# Tuning a nanobody against prefoldin subunit 2

The target was prefoldin subunit 2 from the diatom family Bacillariaceae, part of a chaperone complex that captures unfolded proteins. The binding site combined a helical face, acidic at one end and hydrophobic at the other, with a neighboring pair of strands joined by a short loop.

Target sequence: MANEAPPAIQYRDLTAECQQLMTKIADLESDRNEHILVEDALKPLDGSRRAYRLVGDVLVERTVTEVLPSISQNKENLNATIDALRERLTIRQKKAAELKAKHNLQ

Starting nanobody, 124 residues: EVQLVESGGGVVQPGGSLRLSCAASGFISRSDGIYWYRQAAGIERELIAAIRPNGRQAYVDSVKGRFTISRDNSENTMYLQMNSLRAEDTGLYYCARQPPRRKRDIIFPGYFSWGQGTLVTVSS

Predicted structure:
């Protein structure tokens, strides 16, 4: 009894996973770019300058000192996740290409 | 280039009402950040109200329940209805516009277009 899917099915599943990874990476890159924008606007300001956090329907007064560290950390966390997903994508793309060539799939 | 012009300020007694208007000279997207700020003499401008891309309003606690921010999309005009005015509401009121952003859980005046301001004086 064969426990592996046929090569054509394996190729289809790998290709679908690649597309899902590419979509996820693009979404995370957009979120990371927003963090870069905020970070660049806040870094040159005096730490006591006002910045507001939106919580539900309430605007909560904060300072640059209070918000900037979390913005920078979230940016770095997003970068790390993006890098990990790009590595996974590369591995899956290579495996899909090898399977396609080995079994002459379309 | 978008230019903003505030109007509707004036002198009013405590407990009174005023409606501020902000006319835009160009297109304002539904995705733009729209804000009202105020500034008392010698103090940094403070954010008091925002309208989010989904149309919902947000306020600082000091004005919530008394002030209402709104937008007339067909006329590129933004409004601030101020009720139950207090002496501490005295100041120069600015409308502001920020180009579209993915998320706005932190609001700061980067990349804002500002009006010239309209003066509100609350005195007996």
């Amino acid at each position: 009894m064969a426990n592996e899917a046929p090569p054509a099915i394996q190729y289809r599943d790998l290709t679908a996973e690649c597309q899902q990874l590419m979509t996820k990476i693009a979404d995370l890159e957009s979120d990371r770019n927003e963090h870069i924008l905020v970070e660049d606007a806040l870094k040159p300001l005096d730490g006591s300058r006002r910045a507001y956090r939106l919580v539900g329907d309430v605007l909560v007064e904060r300072t640059v000192t209070e918000v900037l560290p979390s913005i920078s950390q979230n940016k770095e966390n997003l970068n790390a996740t993006i890098d990990a997903l790009r590595e996974r994508l590369t591995i899956r793309q290579k495996k899909a290409a090898e399977l396609k060539a080995k079994h002459n799939l379309q | 280039e978008v230019q903003l012009v505030e109007s509707g300020g004036g002198v009013v007694q405590p407990g009174g009402s005023l409606r501020l208007s902000c006319a835009a000279s160009g297109f304002i997207s539904r995705s733009d950040g729209i804000y009202w700020y105020r500034q008392a003499a010698g103090i940094e401008r403070e954010l008091i109200a925002a309208i989010r891309p989904n149309g919902r309003q947000a306020y600082v606690d000091s004005v919530k329940g008394r002030f209402t921010i709104s937008r007339d999309n067909s006329e590129n005009t933004m409004y601030l209805q101020m009720n139950s005015l207090r002496a501490e509401d005295t100041g120069l009121y600015y409308c502001a516009r920020q180009p579209p952003r993915r998320k706005r859980d932190i609001i700061f005046p980067g990349y804002f277009s500002w009006g010239q301001g309209t003066l509100v004086t609350v005195s007996s």

Residues are numbered sequentially along each chain, without an antibody numbering scheme. Every structure and outcome here was predicted by computer, and none was checked in the lab.

In the starting model, the binder's CDR3 loop lay between the helical face and the strands, while its CDR2 loop and framework met the strands and their connecting loop. Each mutant was built on the best design so far and compared with it.

1. R102G+R104E+I106N+I107V changed CDR3, where R102 formed a salt bridge with target D27, R104 grazed target L54, I106 packed against target R53, V67 and I71, and I107 paired backbones with target Y52. The binder bearing these substitutions was predicted to fall far short of the starting design, with no reliable pose. Losing both a charge pair and hydrophobic packing may explain why.

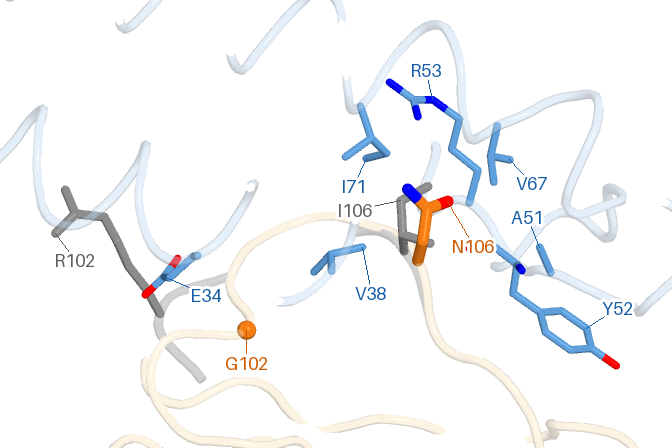
I106N and R102G near target E34, R53, V67 and I71, with old side chains gray, new ones orange and target residues blue. These views use one predicted model apiece and draw its polar contacts as dashes; the text follows the consensus of the predictions, so the two can differ.

2. P100Y+R104K+F108I+F112L included F108, whose ring rested on target V38, A41 and L42; the other residues had little or no contact. The set disfavored binding in the model. I108 kept only target L42, K104 reached target V38, and salt bridges from binder E44 to target R49 and binder R102 to target D27 disappeared, which probably contributed.

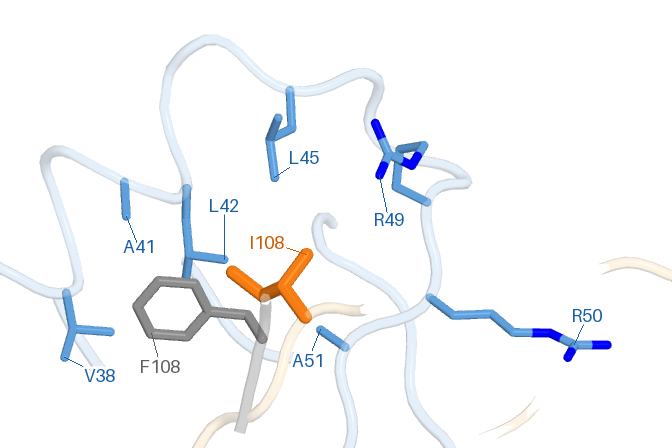
F108I beside target V38, A41 and L42.

3. R52Q+R101K+R102A+D105S replaced arginines paired with target D57, E34 and D27, respectively, and an aspartate whose backbone bonded to target L54. In this binder, the combination sharply reduced predicted binding. No pose was convincing, perhaps because less positive charge faced the target's acidic residues.

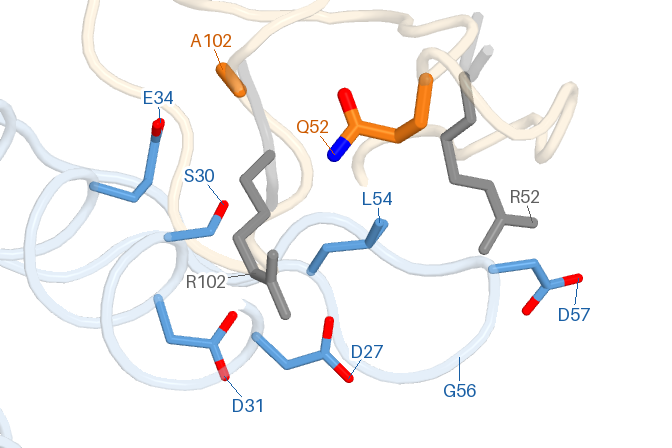
R102A and R52Q with target D27, S30, E34 and D57.

4. Q57T+I106V+F108I altered a glutamine that brushed target D57 and shrank the side chains resting on target V67 and L42. The mutant showed a large loss in computed affinity and could not be placed reliably. The smaller side chains may have underfilled the hydrophobic surface in this version of the loop.

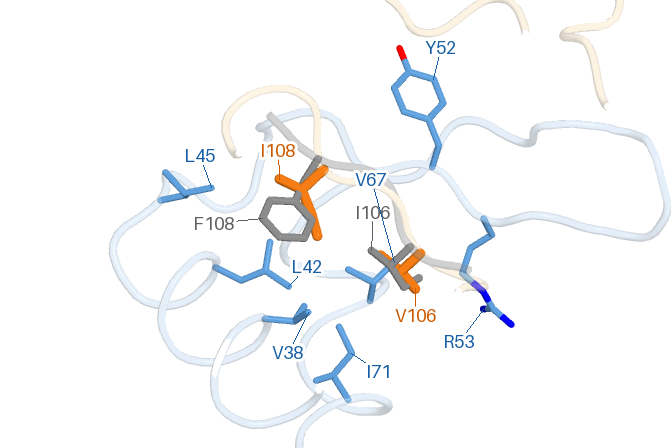
I106V and F108I among target V38, L42, V67 and I71.

5. R52H+Y59D+R101K+F108L changed the arginines facing target D57 and E34, the ring on target L42, and Y59, whose backbone paired with target D57 and L59. With these in place, the binder was predicted to bind far more loosely, and its position was uncertain. Removing an arginine and adding an aspartate near target D57 could have turned attraction into repulsion.

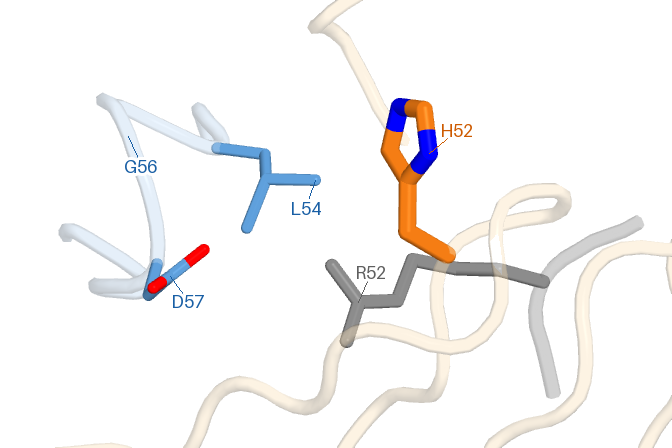
R52H beside target L54, G56 and D57.

6. R52Y+Q57H+R101K+Y111K altered the binder's contacts with target D57 and E34, along with Y111, which leaned on target L37. This mutant badly underperformed the starting design in the prediction and gave no dependable pose. Tyrosine cannot reproduce arginine's salt bridge, and lysine is a poor partner for leucine, so either might have mattered.

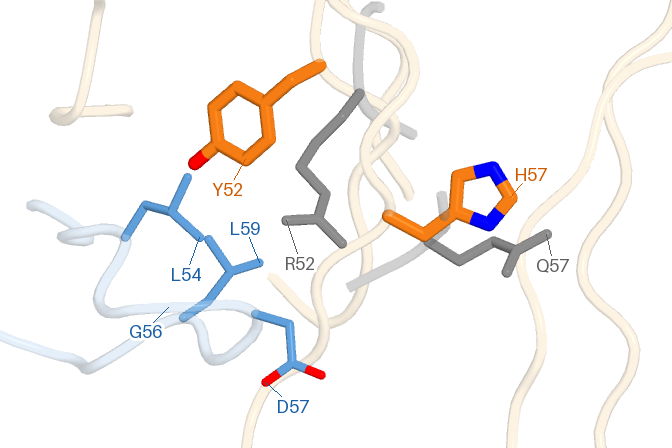
R52Y and Q57H near target L54, G56, D57 and L59.

7. K103R+I106Y+F108W enlarged the lysine paired with target D31 and the hydrophobic residues lying on target V67 and L42. These substitutions were predicted to disfavor binding. The new contacts were unresolved, though the bulkier rings may have crowded the space between helices and strands.

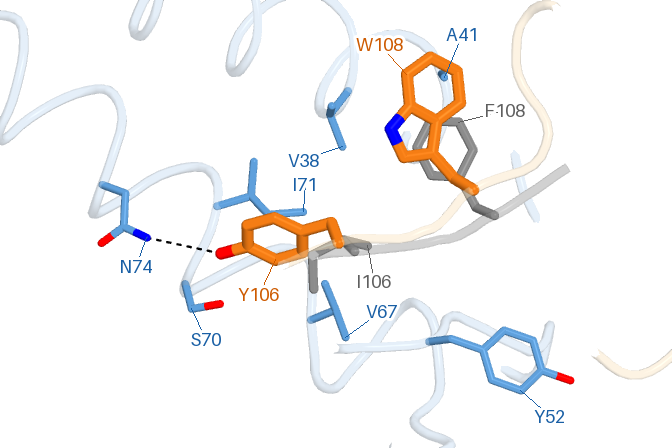
I106Y and F108W among target V38, A41, V67 and I71.

8. R52L+Q57I+Y111F removed polar groups from the residues next to target D57 and from the tyrosine on target L37. Together they greatly reduced modeled binding, leaving no clear pose. A plausible cost was surrounding the charged target D57 with side chains unable to hydrogen-bond to it.

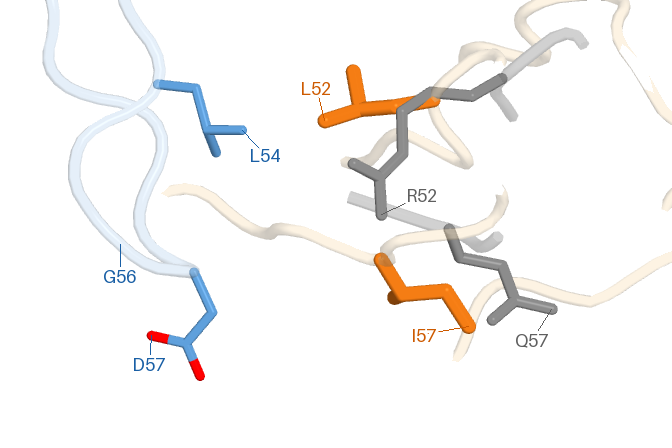
R52L and Q57I beside target L54, G56 and D57.

9. Y59F+K103T+R104M+D105G affected the binder's backbone links to target D57, L59 and L54, its salt bridge to target D31, and a glancing contact with target L54. The result was a loss in predicted affinity, without a trustworthy pose. Glycine can still make backbone bonds, but its flexibility may have loosened CDR3.

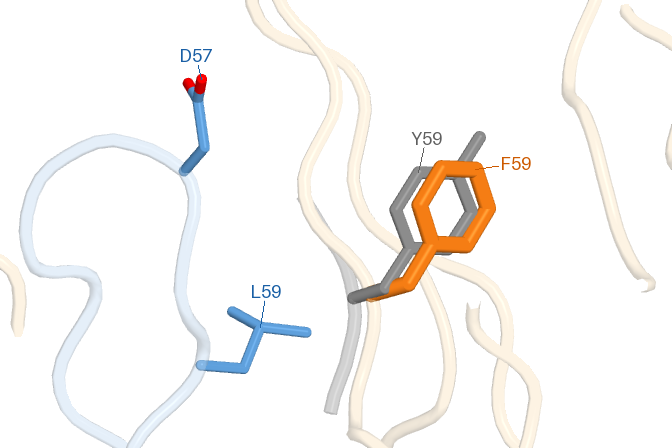
Y59F alongside target D57 and L59.

10. Y59Q+R101Y+R102T+D105Y exchanged the arginines on target E34 and D27, plus residues whose backbones bonded to the target's strands. Carrying this set, the binder was expected to hold on much more weakly. No placement was reliable, possibly because the acidic end of the helix had lost complementary charges.

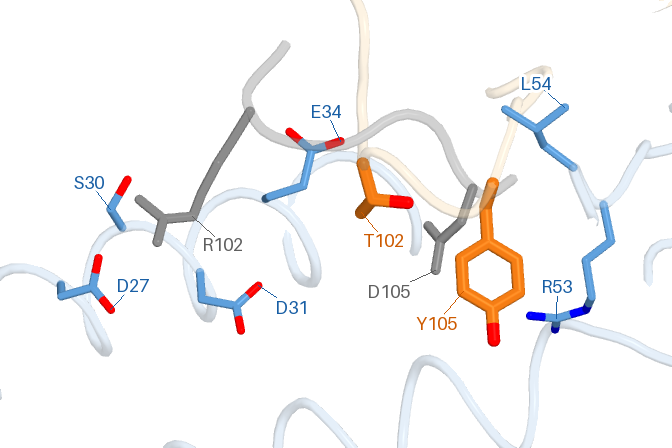
R102T and D105Y, laid onto the earlier design's pose, near target D27, E34, R53 and L54.

11. R52L+P99L+F108I+Y111F changed the arginine at target D57, a proline with no steady contact, and the rings covering target L37, V38, A41 and L42. The mutant was predicted to perform far below the starting design, and its pose was unsettled. As in mutant 8, leucine could not supply the salt bridge to target D57, which was one of several possible costs.

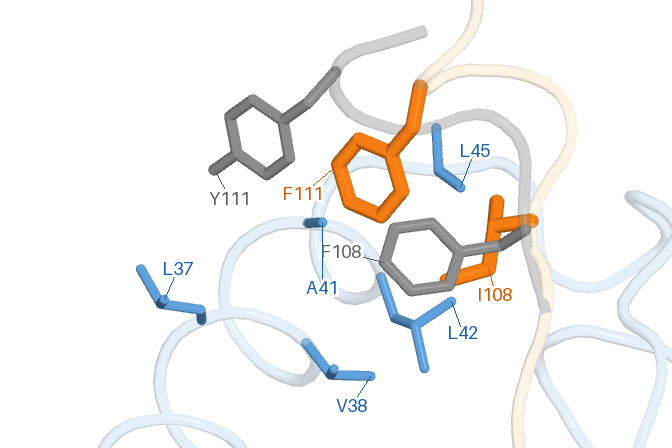
F108I and Y111F against target L37, V38, A41 and L42.

12. R56H+Y59D+R104L+D105R replaced another arginine paired with target D57, the tyrosine backbone-bonded to that aspartate, and the CDR3 residues beside target L54. The set strongly disfavored binding in the model. With no credible pose, one can only infer a charge mismatch, since CDR2 became more negative next to target D57.

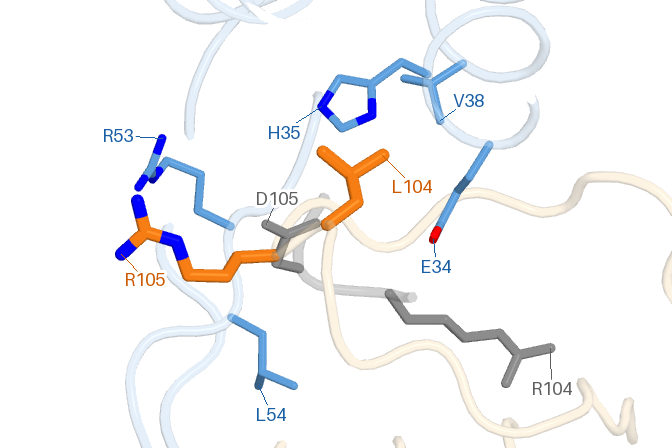
D105R and R104L near target E34, H35, R53 and L54.

13. N54D+P100Y+K103I+I106V changed two residues without steady contacts, the lysine paired with target D31, and the isoleucine on target R53, V67 and I71. The combination boosted predicted binding and became the best design so far. I103 packed against target E34, H35 and V38 and made a backbone hydrogen bond to target E34, while V106 kept target V67. Binder I107 and P109 gained packing on target L54 and V64, although binder E44 lost its hold on target R49 and R50. Trading a salt bridge for packing may have seated CDR3 better, but no substitution was tested alone.

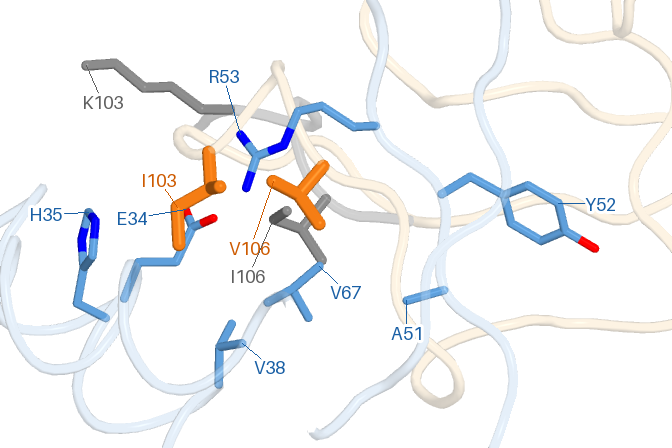
I106V and K103I with target E34, H35, V38 and V67.

14. S29I+P53S+F108I altered CDR1 and CDR2 residues lacking steady contacts, plus the phenylalanine on target V38 and L42. The mutant showed a gain in computed affinity and was carried forward. I108 touched the same target residues as the ring had, so the contacts did not explain the gain. F108I had also appeared in the unfavorable mutants 2, 4 and 11, suggesting that the accompanying substitutions mattered.

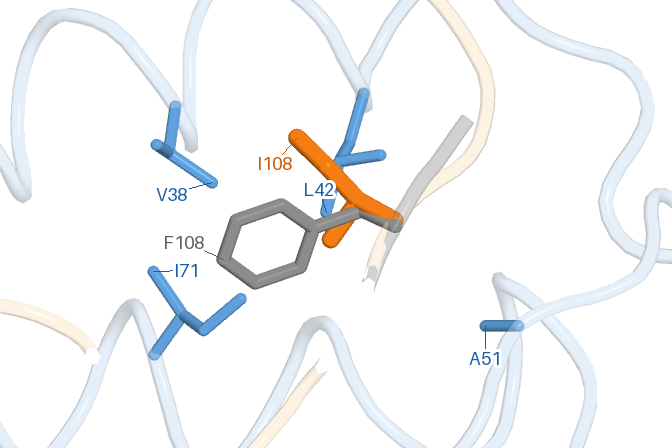
F108I beside target V38, L42, A51 and I71.

15. R56Q+Y59F+V106Y+P109D changed CDR2 residues by target G56 and D57, the valine on target V67, and a proline nestled among target L42, L45, R49, A51 and V64. Once these were made, the binder was predicted to bind far more loosely. Q56 hydrogen-bonded to target G56, F59 kept its backbone bonds, Y106 added target R53 and S70, and D109 formed a salt bridge and backbone bond with target R50. These gains apparently could not repay the loss of the proline's packing and of a salt bridge between binder D105 and target R53.

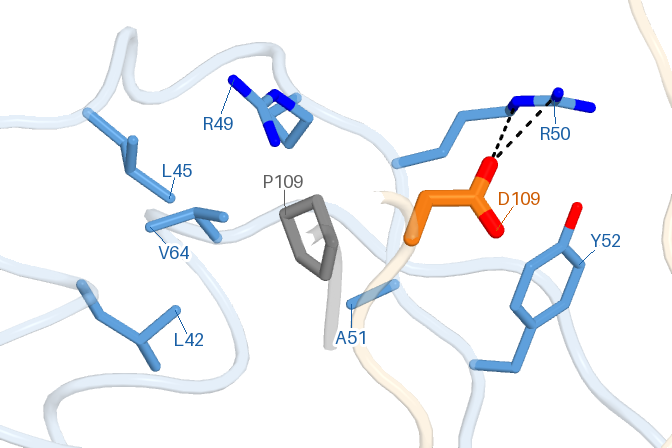
P109D among target L42, L45, R50, A51 and V64.

16. Y59F+R101K+R102G+D105L changed residues backbone-bonded to target L59, E34 and L54; R102 now also paired with target D27 and D31, and D105 with target R53. The binder bearing this set fell well behind the best design so far in the prediction. Its pose was indeterminate, plausibly because glycine and leucine could not maintain those salt bridges.

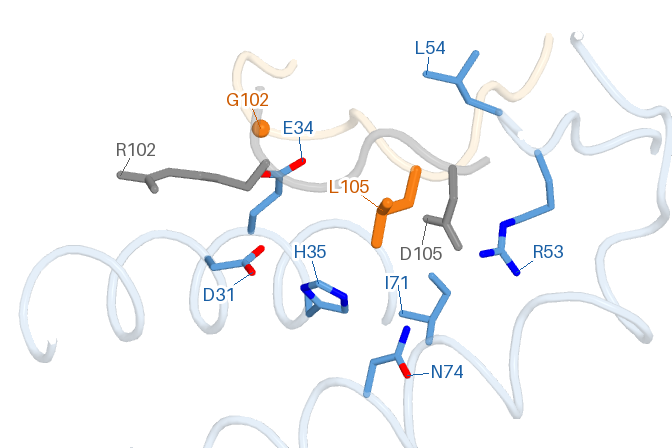
D105L and R102G near target D31, E34, R53 and L54.

17. A58E+Y59W+R102N+D105M replaced the small alanine against target L54, D57 and L59, its backbone-bonded neighbor, and the charged partners of target D27, D31 and R53. These substitutions heavily disfavored modeled binding, and no firm pose emerged. Besides the missing charge pairs, a glutamate beside target D57 may have been repelled.

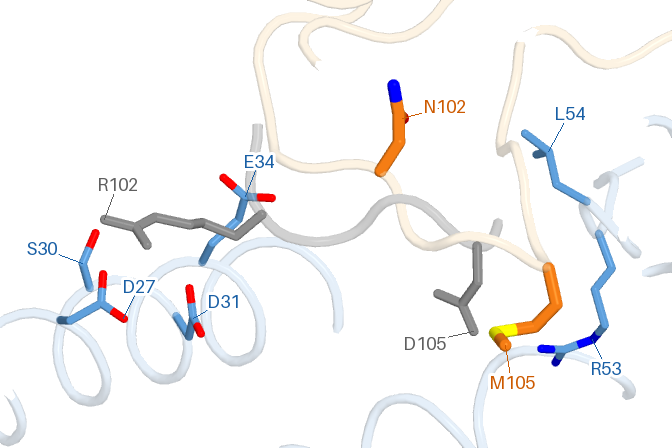
R102N and D105M, laid onto the earlier design's pose, with target D27, D31, R53 and L54.

18. R52I+Q57T+Y111L changed the arginine now resting on target L54, the glutamine skimming target G56 and D57, and the tyrosine on target A41. In this binder, they reduced predicted binding. I52 retained target L54, but L111 made only faint contacts, and binder I107, I108 and P109 lost packing on target L54, V38 and L42, respectively. Although P109 gained other contacts, the tyrosine ring may have helped hold CDR3 in place.

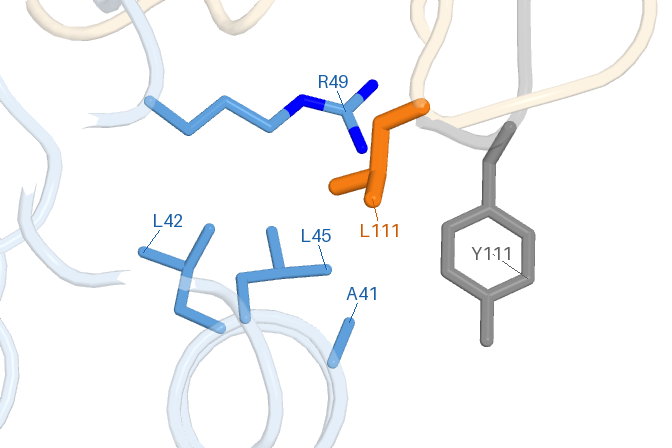
Y111L near target A41, L42, L45 and R49.

The best design overall was mutant 14, carrying S29I+P53S+N54D+P100Y+K103I+I106V+F108I. It was predicted to bind far better than the start, with moderate confidence in the modeled interface.

Final sequence: EVQLVESGGGVVQPGGSLRLSCAASGFIIRSDGIYWYRQAAGIERELIAAIRSDGRQAYVDSVKGRFTISRDNSENTMYLQMNSLRAEDTGLYYCARQPYRRIRDVIIPGYFSWGQGTLVTVSS

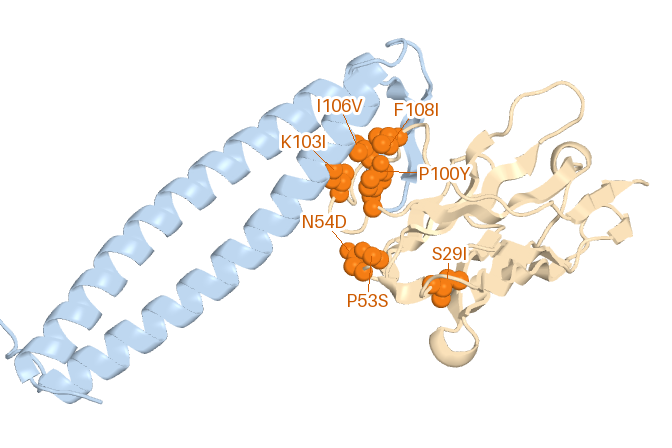
The final complex, with the target pale blue, the binder pale orange and side chains that differ from the start as orange spheres.

For this target, the predictions favored a CDR3 that matched charge at one end and packed compact hydrophobic side chains along the rest. Binder R102 met target D27 and D31, and binder D105 met target R53. Binder I103 and I108 flanked target V38, which binder Y100 also touched in the final model. Binder V106 covered target V67, P109 filled the patch around target L45 and V64, and Y111 lay on target A41. Along the target's strands and loop, binder Y59, D105 and I107 supplied backbone hydrogen bonds, while binder L47, A50, A58 and V60 surrounded target L59 with nonpolar side chains.

Because substitutions always came in groups, advice on single positions is inference. The predictions favored keeping binder R52, Y59, R101, R102, D105 and Y111, since every mutant that altered one fared worse. They argued against acidic side chains facing target D57, a bulky ring at binder position 106, and an aspartate in place of binder P109, even when it made a new salt bridge.